# Reading a Nanobody Interface on a Small Helical Protein, One Edit at a Time

The target is a DUF2508 domain-containing protein from Bacillota, and the sequence shown may be only one domain of it. The binder is a nanobody, a single antibody domain that reaches its target mainly through three loops, CDR1, CDR2 and CDR3.

Target sequence: MAKKCNGDRPKKDDKSILKEIEEAKEELQIAEKAFQWAKNEPEEIDAAIARLEAAMIRYNVLIRKAKDMGIKKEIWPQ

Starting nanobody sequence: QVQLVESGGGLVQAEGSLRLSCLVSGDIFRLLFMGWYRQAPGKQREFVARIFKDGSINYADSVRGRFTISKDNSKKTLYLQMGSLQPEDTAVYYCRLLSNNVYWGQGTQVTVSS

Predicted structure:
Amino acid sequence: MAKKCNGDRPKKDDKSILKEIEEAKEELQIAEKAFQWAKNEPEEIDAAIARLEAAMIRYNVLIRKAKDMGIKKEIWPQ
Amino acid sequence: QVQLVESGGGLVQAEGSLRLSCLVSGDIFRLLFMGWYRQAPGKQREFVARIFKDGSINYADSVRGRFTISKDNSKKTLYLQMGSLQPEDTAVYYCRLLSNNVYWGQGTQVTVSS
């Protein structure tokens, strides 16, 4: 994307990735709560773990993508 | 960087026992659970046992009563005591840790001969 040619920043792509990161962070929080509720439910625990793992992977992929785009800040490690 | 290193695998006769260890190095942030998985040749990796942060434990039905998971937080080590081993337990055993990320070890081979 506009990795190097932005003397000015490419705002539209930056806003899109930041929104995806925020959404991924929300899903991560929801998945963690579902995991905590499912720990004593043998039929649900594996699904909750899978959901949580997927959320972690998605979040980490988006964070790496944002770093590759040169975006600072707004990016938090947990 | 977090790393998981399994050890204790090897060749054992049926009905024998082995103890697997998984040494955790690095800083664990927000541990959720640790566990053991295994993969036999040509099969999908399957769950064996897990221990949650609060100490509760799950076992796969195929190993319940024969395997015991435990941990020693001071040594940062997860254990799997395997008893009454059968040829069907032959697999590469992997340590898994779920925290702020998903971590896997490199695996240790367990071979049970008849």

Every structure and every effect on binding described here is computed by a structure prediction model, not measured. Residues are numbered sequentially along each chain, so the nanobody numbers do not follow an antibody scheme.

The modelled site on the target is mostly helical. Its greasy residues are Phe35, Ile45, Ile49, Leu52 and Met56. Charged residues lie among them: Glu32, Asp46 and Glu53 are acidic, and Lys39 is basic. Asn60 and the loop residue Gln78 complete the site.

The starting nanobody meets this mixture with a mixture of its own. In CDR1, Arg30 forms a salt bridge with target Glu32, Phe29 touches Gln78, Leu32 rests against Phe35 and Leu52, and Phe33 against Phe35 and Ile49. In CDR2, Arg50 pairs with Asp46 and Asp54 with Lys39, while Phe52 covers Phe35, Lys39 and Ile45. In CDR3, Arg96 pairs with Glu53, Leu98 contacts Leu52 and Met56, Asn101 hydrogen-bonds to Asn60, and Val102 touches Glu53.

Each round makes one edit to the parent sequence, the best design so far. An edit is kept only if the result ranks above that parent. Before reading on in each round, try to guess the outcome from the chemistry.

## Round 1: p.Leu32Tyr

The edit p.Leu32Tyr, in CDR1, is predicted to bind better than the starting design, and it is carried forward. The old leucine touches target Phe35 and Leu52. The tyrosine keeps both, adds Met56 and Glu32, and hydrogen-bonds to Glu32, although nearby Arg30 gives up its salt bridge with that glutamate. A larger aromatic ring with a polar group probably suits this partly greasy, partly acidic patch.

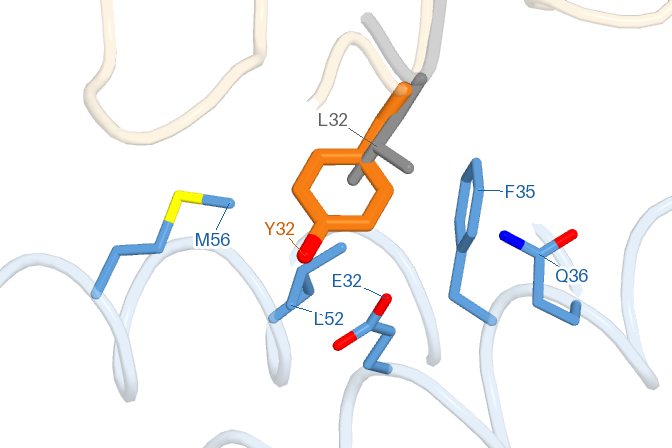
Binder edit p.Leu32Tyr beside target Glu32, Phe35, Gln36, Leu52 and Met56, with the old side chain in gray, the new one in orange and target residues in blue. In every panel, a dashed line is a polar contact in that particular model; only those that persist from model to model count as bonds in the text.

## Round 2: p.Asn100Pro

With p.Asn100Pro, in CDR3, the modelled interface deteriorates, so the parent sequence keeps Asn100. Both the asparagine and the proline make only marginal contact with target Met56 and Asn60. Binder Arg30 also moves out of the neighbourhood of the like-charged target Lys25, which should help if anything. The contacts therefore do not explain the loss; proline's rigidity may disturb the loop.

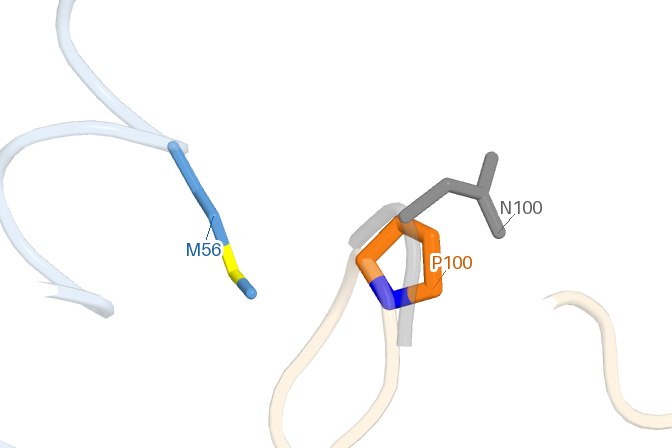
Binder edit p.Asn100Pro near target Met56.

## Round 3: p.Asn100Tyr

The edit p.Asn100Tyr is inferior to the parent sequence by the score and is dropped. The tyrosine still only grazes Met56 and Asn60, adding an equally light touch on target Tyr59. Elsewhere, Arg30 regains its salt bridge with Glu32 and Leu98 reaches Glu53, yet these apparent gains do not rescue the prediction. Here the contact list and the ranking disagree, and the cause stays open.

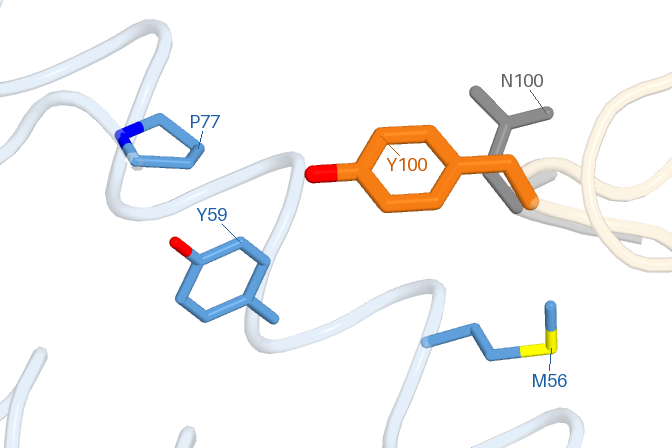
Binder edit p.Asn100Tyr with target Met56, Tyr59 and Pro77.

## Round 4: p.Tyr32Ala

Replacing the newly acquired tyrosine, p.Tyr32Ala is predicted to bind far worse, and Tyr32 stays. The tyrosine touches target Glu32, Phe35, Leu52 and Met56 and hydrogen-bonds to Glu32; the alanine retains only Phe35. The likely reason is size: a single methyl group cannot cover the surface that the ring covers.

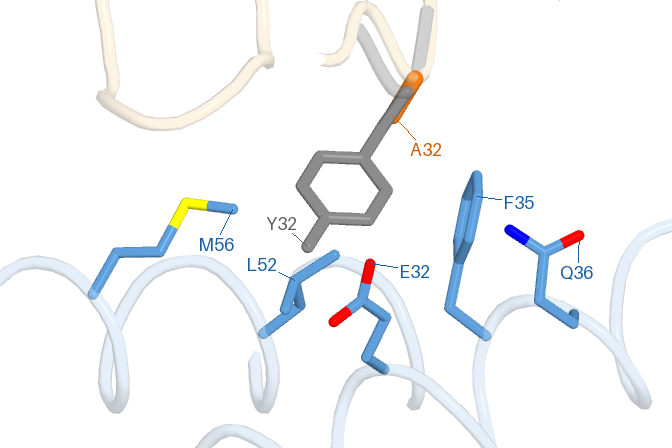
Binder edit p.Tyr32Ala facing target Glu32, Phe35, Gln36, Leu52 and Met56.

## Round 5: p.Tyr32Trp

Another aromatic residue is tested with p.Tyr32Trp, and the modelled interface deteriorates, though not as severely as with alanine. The parent sequence is unchanged. Tryptophan touches the same four target residues, Glu32, Phe35, Leu52 and Met56, but lacks the hydrogen bond to Glu32. Arg30 recovers its salt bridge with that glutamate, without enough benefit to compensate. Tryptophan's extra bulk may fit less comfortably here.

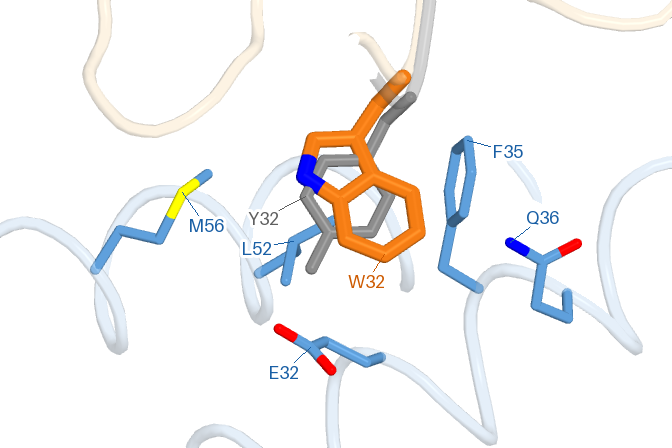
Binder edit p.Tyr32Trp with target Glu32, Phe35, Gln36, Leu52 and Met56.

## Round 6: p.Phe52Ser

In CDR2, p.Phe52Ser is far inferior by the score, so the phenylalanine remains. In the parent sequence, Phe52 lies over target Phe35, Ile45 and the side chain of Lys39. With serine, the model settles on no reliable placement of the nanobody, and there are no new contacts to compare. Serine is small and polar, so it presumably leaves this greasy patch uncovered.

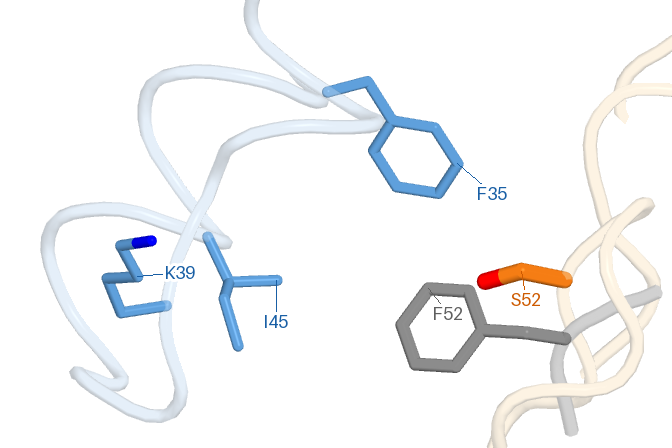
Binder edit p.Phe52Ser near target Phe35, Lys39 and Ile45.

## Round 7: p.Arg96Asp

The edit p.Arg96Asp, in CDR3, is predicted to bind far worse, and Arg96 is retained. The arginine forms a salt bridge with target Glu53. Aspartate reverses the charge, and the model no longer gives a trustworthy complex. The probable cause is simple electrostatics: two acidic side chains repel where a basic and an acidic one attract.

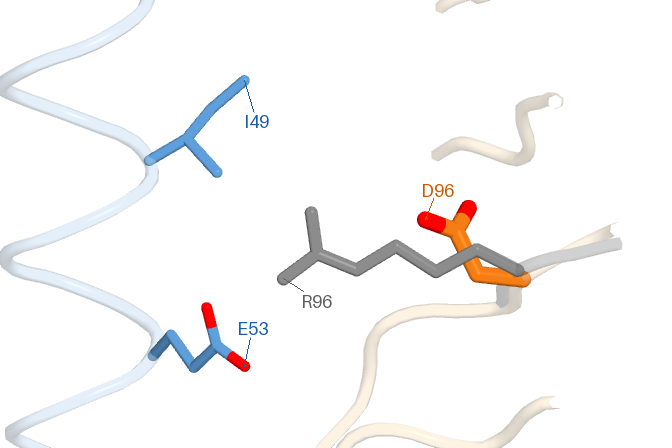
Binder edit p.Arg96Asp, laid onto the earlier design's pose, with target Ile49 and Glu53.

## Round 8: p.Asp54Met

At another charged position, in CDR2, p.Asp54Met makes the modelled interface deteriorate sharply. The edit is discarded. Asp54 pairs with target Lys39, and methionine, being uncharged, cannot form that salt bridge. The binding pose becomes uncertain, so any contacts methionine might make instead are unknown. Losing the charge partner is the plainest explanation.

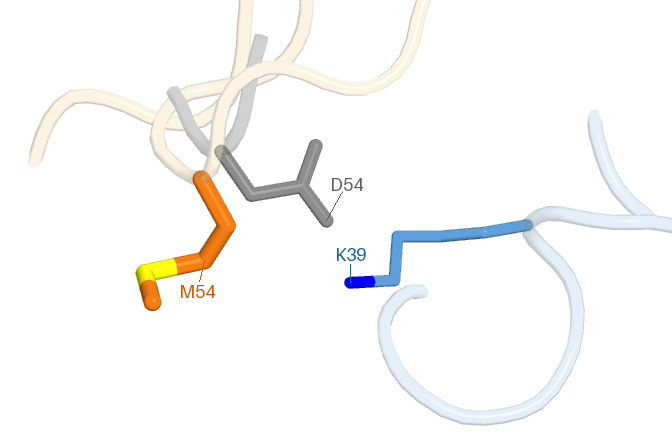
Binder edit p.Asp54Met beside target Lys39.

## Round 9: p.Tyr32Thr

Back in CDR1, p.Tyr32Thr is far inferior to the parent sequence by the score, and Tyr32 stays in place. Threonine keeps a hydroxyl group but loses the ring, and the model can no longer position the complex with confidence. As with alanine, the side chain is probably too small to replace tyrosine's broad contact with Phe35, Leu52 and Met56 on the target.

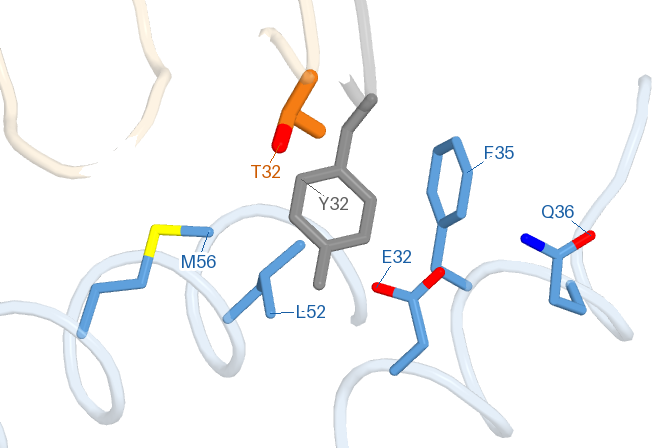
Binder edit p.Tyr32Thr with target Glu32, Phe35, Gln36, Leu52 and Met56.

## Round 10: p.Phe52Val

Does a greasy but smaller residue suffice in CDR2? By prediction, p.Phe52Val binds far worse, and Phe52 is kept. Valine is hydrophobic, unlike serine, yet the modelled pose is again unreliable. Greasiness alone thus seems inadequate opposite target Phe35, Lys39 and Ile45; the size of the phenylalanine ring probably matters too.

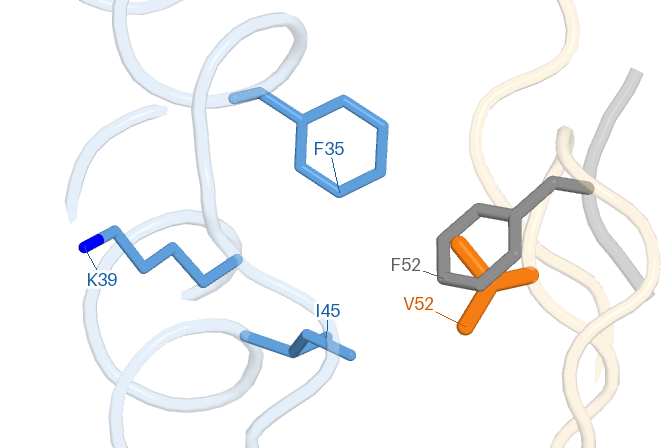
Binder edit p.Phe52Val facing target Phe35, Lys39 and Ile45.

## Round 11: p.Asn100Leu

The edit p.Asn100Leu is predicted to bind worse, and the parent sequence retains its asparagine. Leucine makes the same faint contact with target Met56 and Asn60 as asparagine does. Arg30 regains its salt bridge with Glu32 and moves away from Lys25, but the ranking still falls. Nothing in the contacts accounts for this; adding a greasy side chain simply brings no visible new grip.

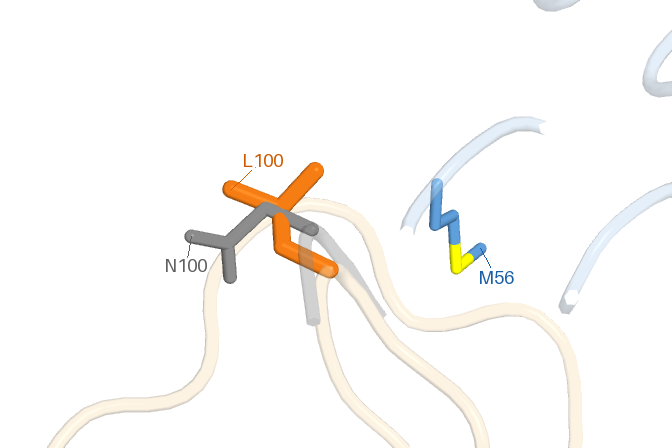
Binder edit p.Asn100Leu near target Met56.

## Round 12: p.Tyr32His

With p.Tyr32His, the modelled interface deteriorates, and the tyrosine is kept. Histidine still touches target Glu32, Phe35 and Leu52, but it loses Met56 and the hydrogen bond to Glu32. Arg30 again restores its salt bridge with Glu32. Histidine's smaller, more polar ring is probably a poorer match for the greasy part of this patch.

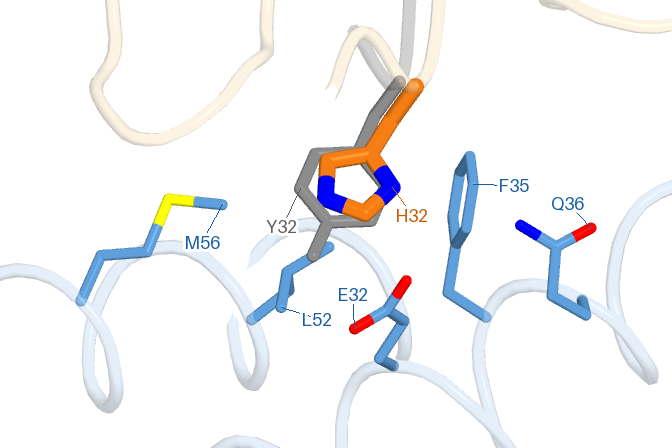
Binder edit p.Tyr32His with target Glu32, Phe35, Gln36, Leu52 and Met56.

## Round 13: p.Arg50Phe

In CDR2, p.Arg50Phe is far inferior by the score and is not adopted. Arg50 does two jobs in the parent sequence: it forms a salt bridge with target Asp46 and lies against Ile49. Phenylalanine could in principle serve the greasy neighbour but not the acidic one, and the model finds no dependable pose. The missing positive charge is the likely problem.

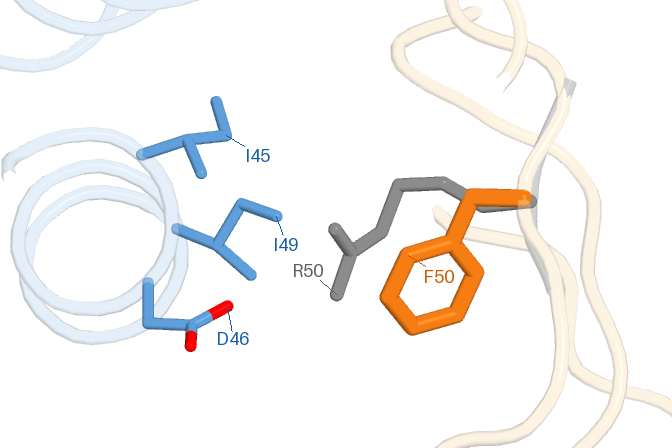
Binder edit p.Arg50Phe, laid onto the earlier design's pose, with target Ile45, Asp46 and Ile49.

## Round 14: p.Arg96Lys

The edit p.Arg96Lys is predicted to bind better, so Lys96 joins Tyr32 in the parent sequence. Lysine preserves both the positive charge and the salt bridge with target Glu53. Meanwhile, binder Leu98 gains contact with Glu53, and Arg30 no longer sits close to target Lys25. These shifts may contribute, but the contacts do not show why lysine should surpass arginine.

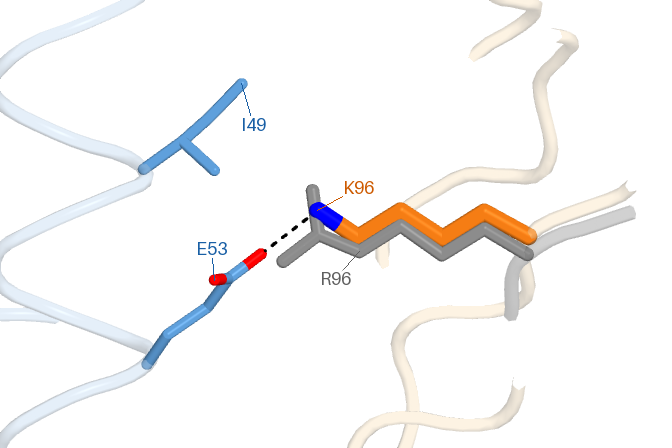
Binder edit p.Arg96Lys beside target Ile49 and Glu53.

## Round 15: p.Leu98Ile

Two side chains of equal size and similar greasiness are exchanged in p.Leu98Ile, in CDR3. The result is inferior by the score, and Leu98 stays. Leucine touches target Leu52, Glu53 and Met56, whereas isoleucine loses Leu52. Since the two differ only in where they branch, shape is the probable reason.

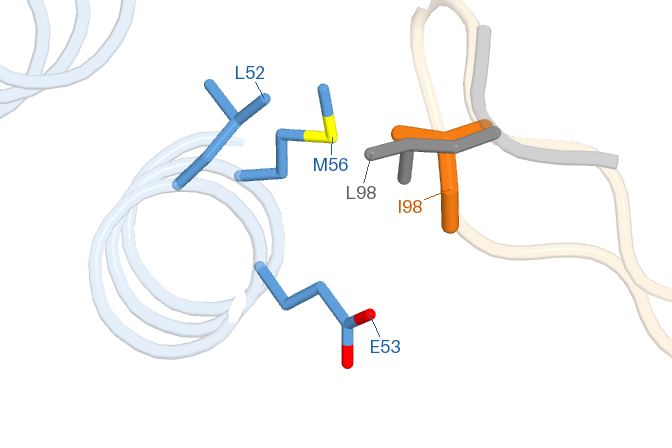
Binder edit p.Leu98Ile with target Leu52, Glu53 and Met56.

## Round 16: p.Tyr32Leu

The edit p.Tyr32Leu returns the starting residue to a parent sequence that now carries Lys96. It is predicted to bind worse, and Tyr32 is retained. Tyrosine here touches target Glu32, Phe35, Leu52 and Met56; leucine keeps only Phe35. The preference for tyrosine over leucine thus holds with either residue at position 96, plausibly because the larger ring covers more surface.

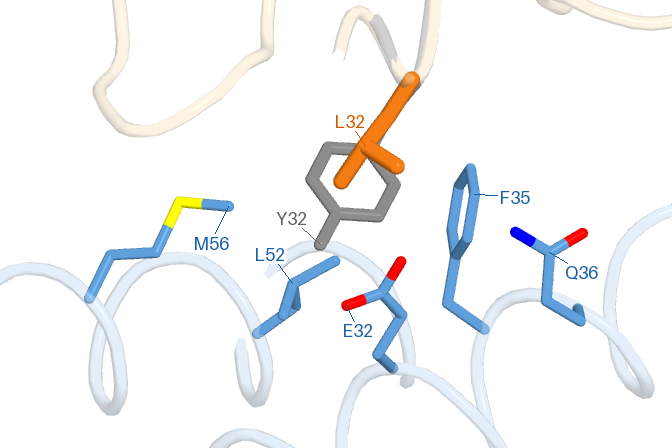
Binder edit p.Tyr32Leu facing target Glu32, Phe35, Gln36, Leu52 and Met56.

## Round 17: p.Asn100Pro

Proline is tried again at this position, now beside Lys96. With p.Asn100Pro the modelled interface deteriorates greatly, and Asn100 remains. Proline makes fuller contact with target Met56, and Asn101 gains a hydrogen bond to Asn60, but Tyr32 and Leu98 both lose Met56. Proline may be displacing better-placed neighbours from that methionine.

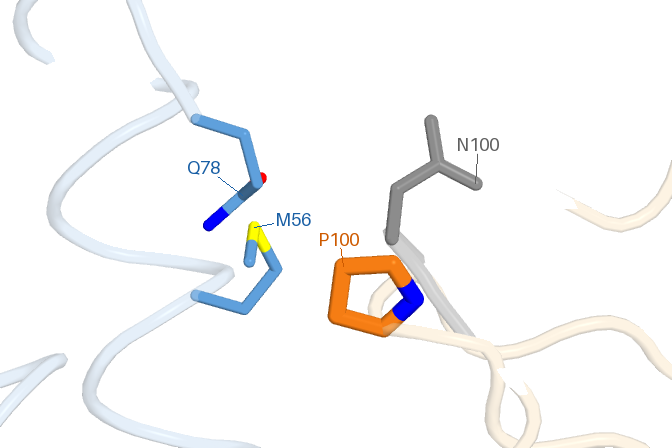
Binder edit p.Asn100Pro, in the Lys96 background, with target Met56 and Gln78.

## Round 18: p.Ser99Ala

In CDR3, p.Ser99Ala leaves the prediction essentially unchanged, and the parent sequence keeps its serine. Either residue has only a slight contact with target Met56. Removing one hydroxyl group appears to cost nothing, presumably because it has no important partner on the target.

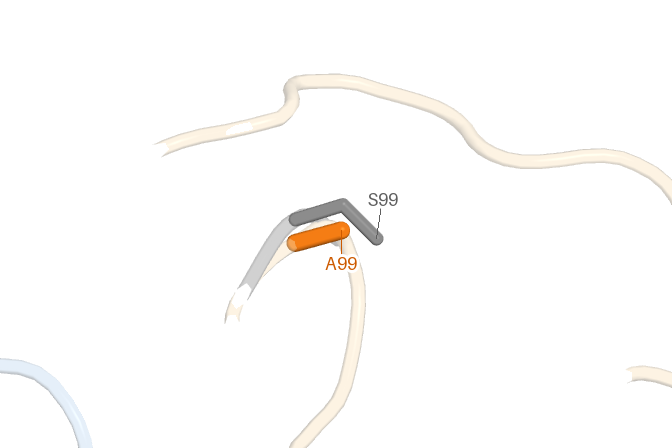
Binder edit p.Ser99Ala, with no target residue close enough to be drawn.

## Round 19: p.Val102Ile

The edit p.Val102Ile, also in CDR3, scores level with the parent sequence and is not carried forward. Valine touches target Glu53; isoleucine keeps that contact and adds Ile57. The extra contact brings no predicted advantage, perhaps because it is small and at the margin of the site.

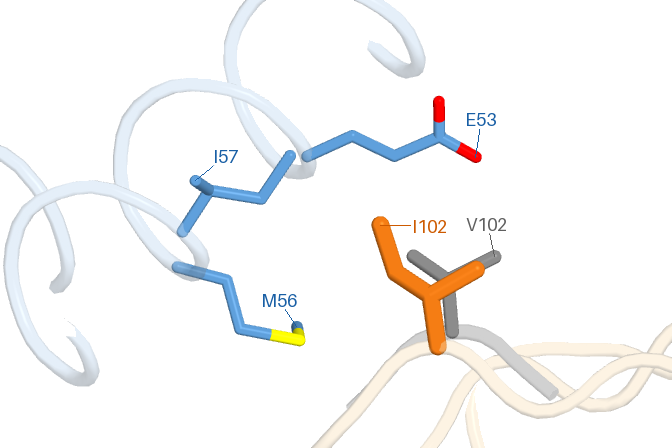
Binder edit p.Val102Ile near target Glu53, Met56 and Ile57.

## The resulting design

The best design overall is the starting nanobody with two edits, p.Leu32Tyr and p.Arg96Lys. It is predicted to bind far better than the start, although the model's confidence in the interface is only moderate.

Final nanobody sequence: QVQLVESGGGLVQAEGSLRLSCLVSGDIFRLYFMGWYRQAPGKQREFVARIFKDGSINYADSVRGRFTISKDNSKKTLYLQMGSLQPEDTAVYYCKLLSNNVYWGQGTQVTVSS

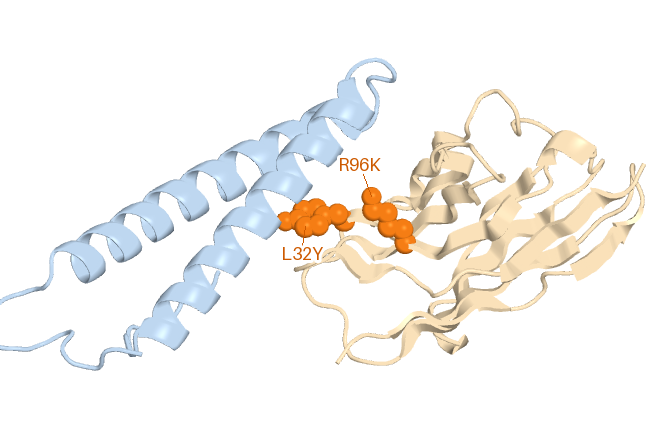
The whole final complex, with the target in pale blue, the binder in pale orange, and the side chains that differ from the start as orange spheres.

## What this target wants from a binder

The predictions favor a binder that matches greasy and charged features together. At position 32, they favor tyrosine against target Glu32, Phe35, Leu52 and Met56. Alanine and threonine fare far worse, while leucine, histidine and tryptophan are also inferior, so neither greasiness nor an aromatic ring is enough alone. The hydrogen bond to Glu32 is not the whole story either, since it is absent from the final model's contacts.

Position 52 calls for a large aromatic side chain over Phe35, Lys39 and Ile45; the two smaller replacements, serine and valine, both fail badly in the model. At position 98, leucine is preferred to isoleucine beside Leu52 and Met56.

The charged positions need the right sign. Position 96 should be basic opposite Glu53, with lysine ahead of arginine for reasons the contacts leave unclear. Position 50 favors arginine near Asp46, and position 54 favors aspartate near Lys39, though each rests on a single replacement.

Position 100 is best left as asparagine: proline, tyrosine and leucine all lower the prediction, even where contacts seem to increase. Positions 99 and 102 tolerate the one conservative change tried at each. Above all, the predictions advise against reversing or removing a paired charge, shrinking a central aromatic residue, or judging an edit by its number of contacts alone.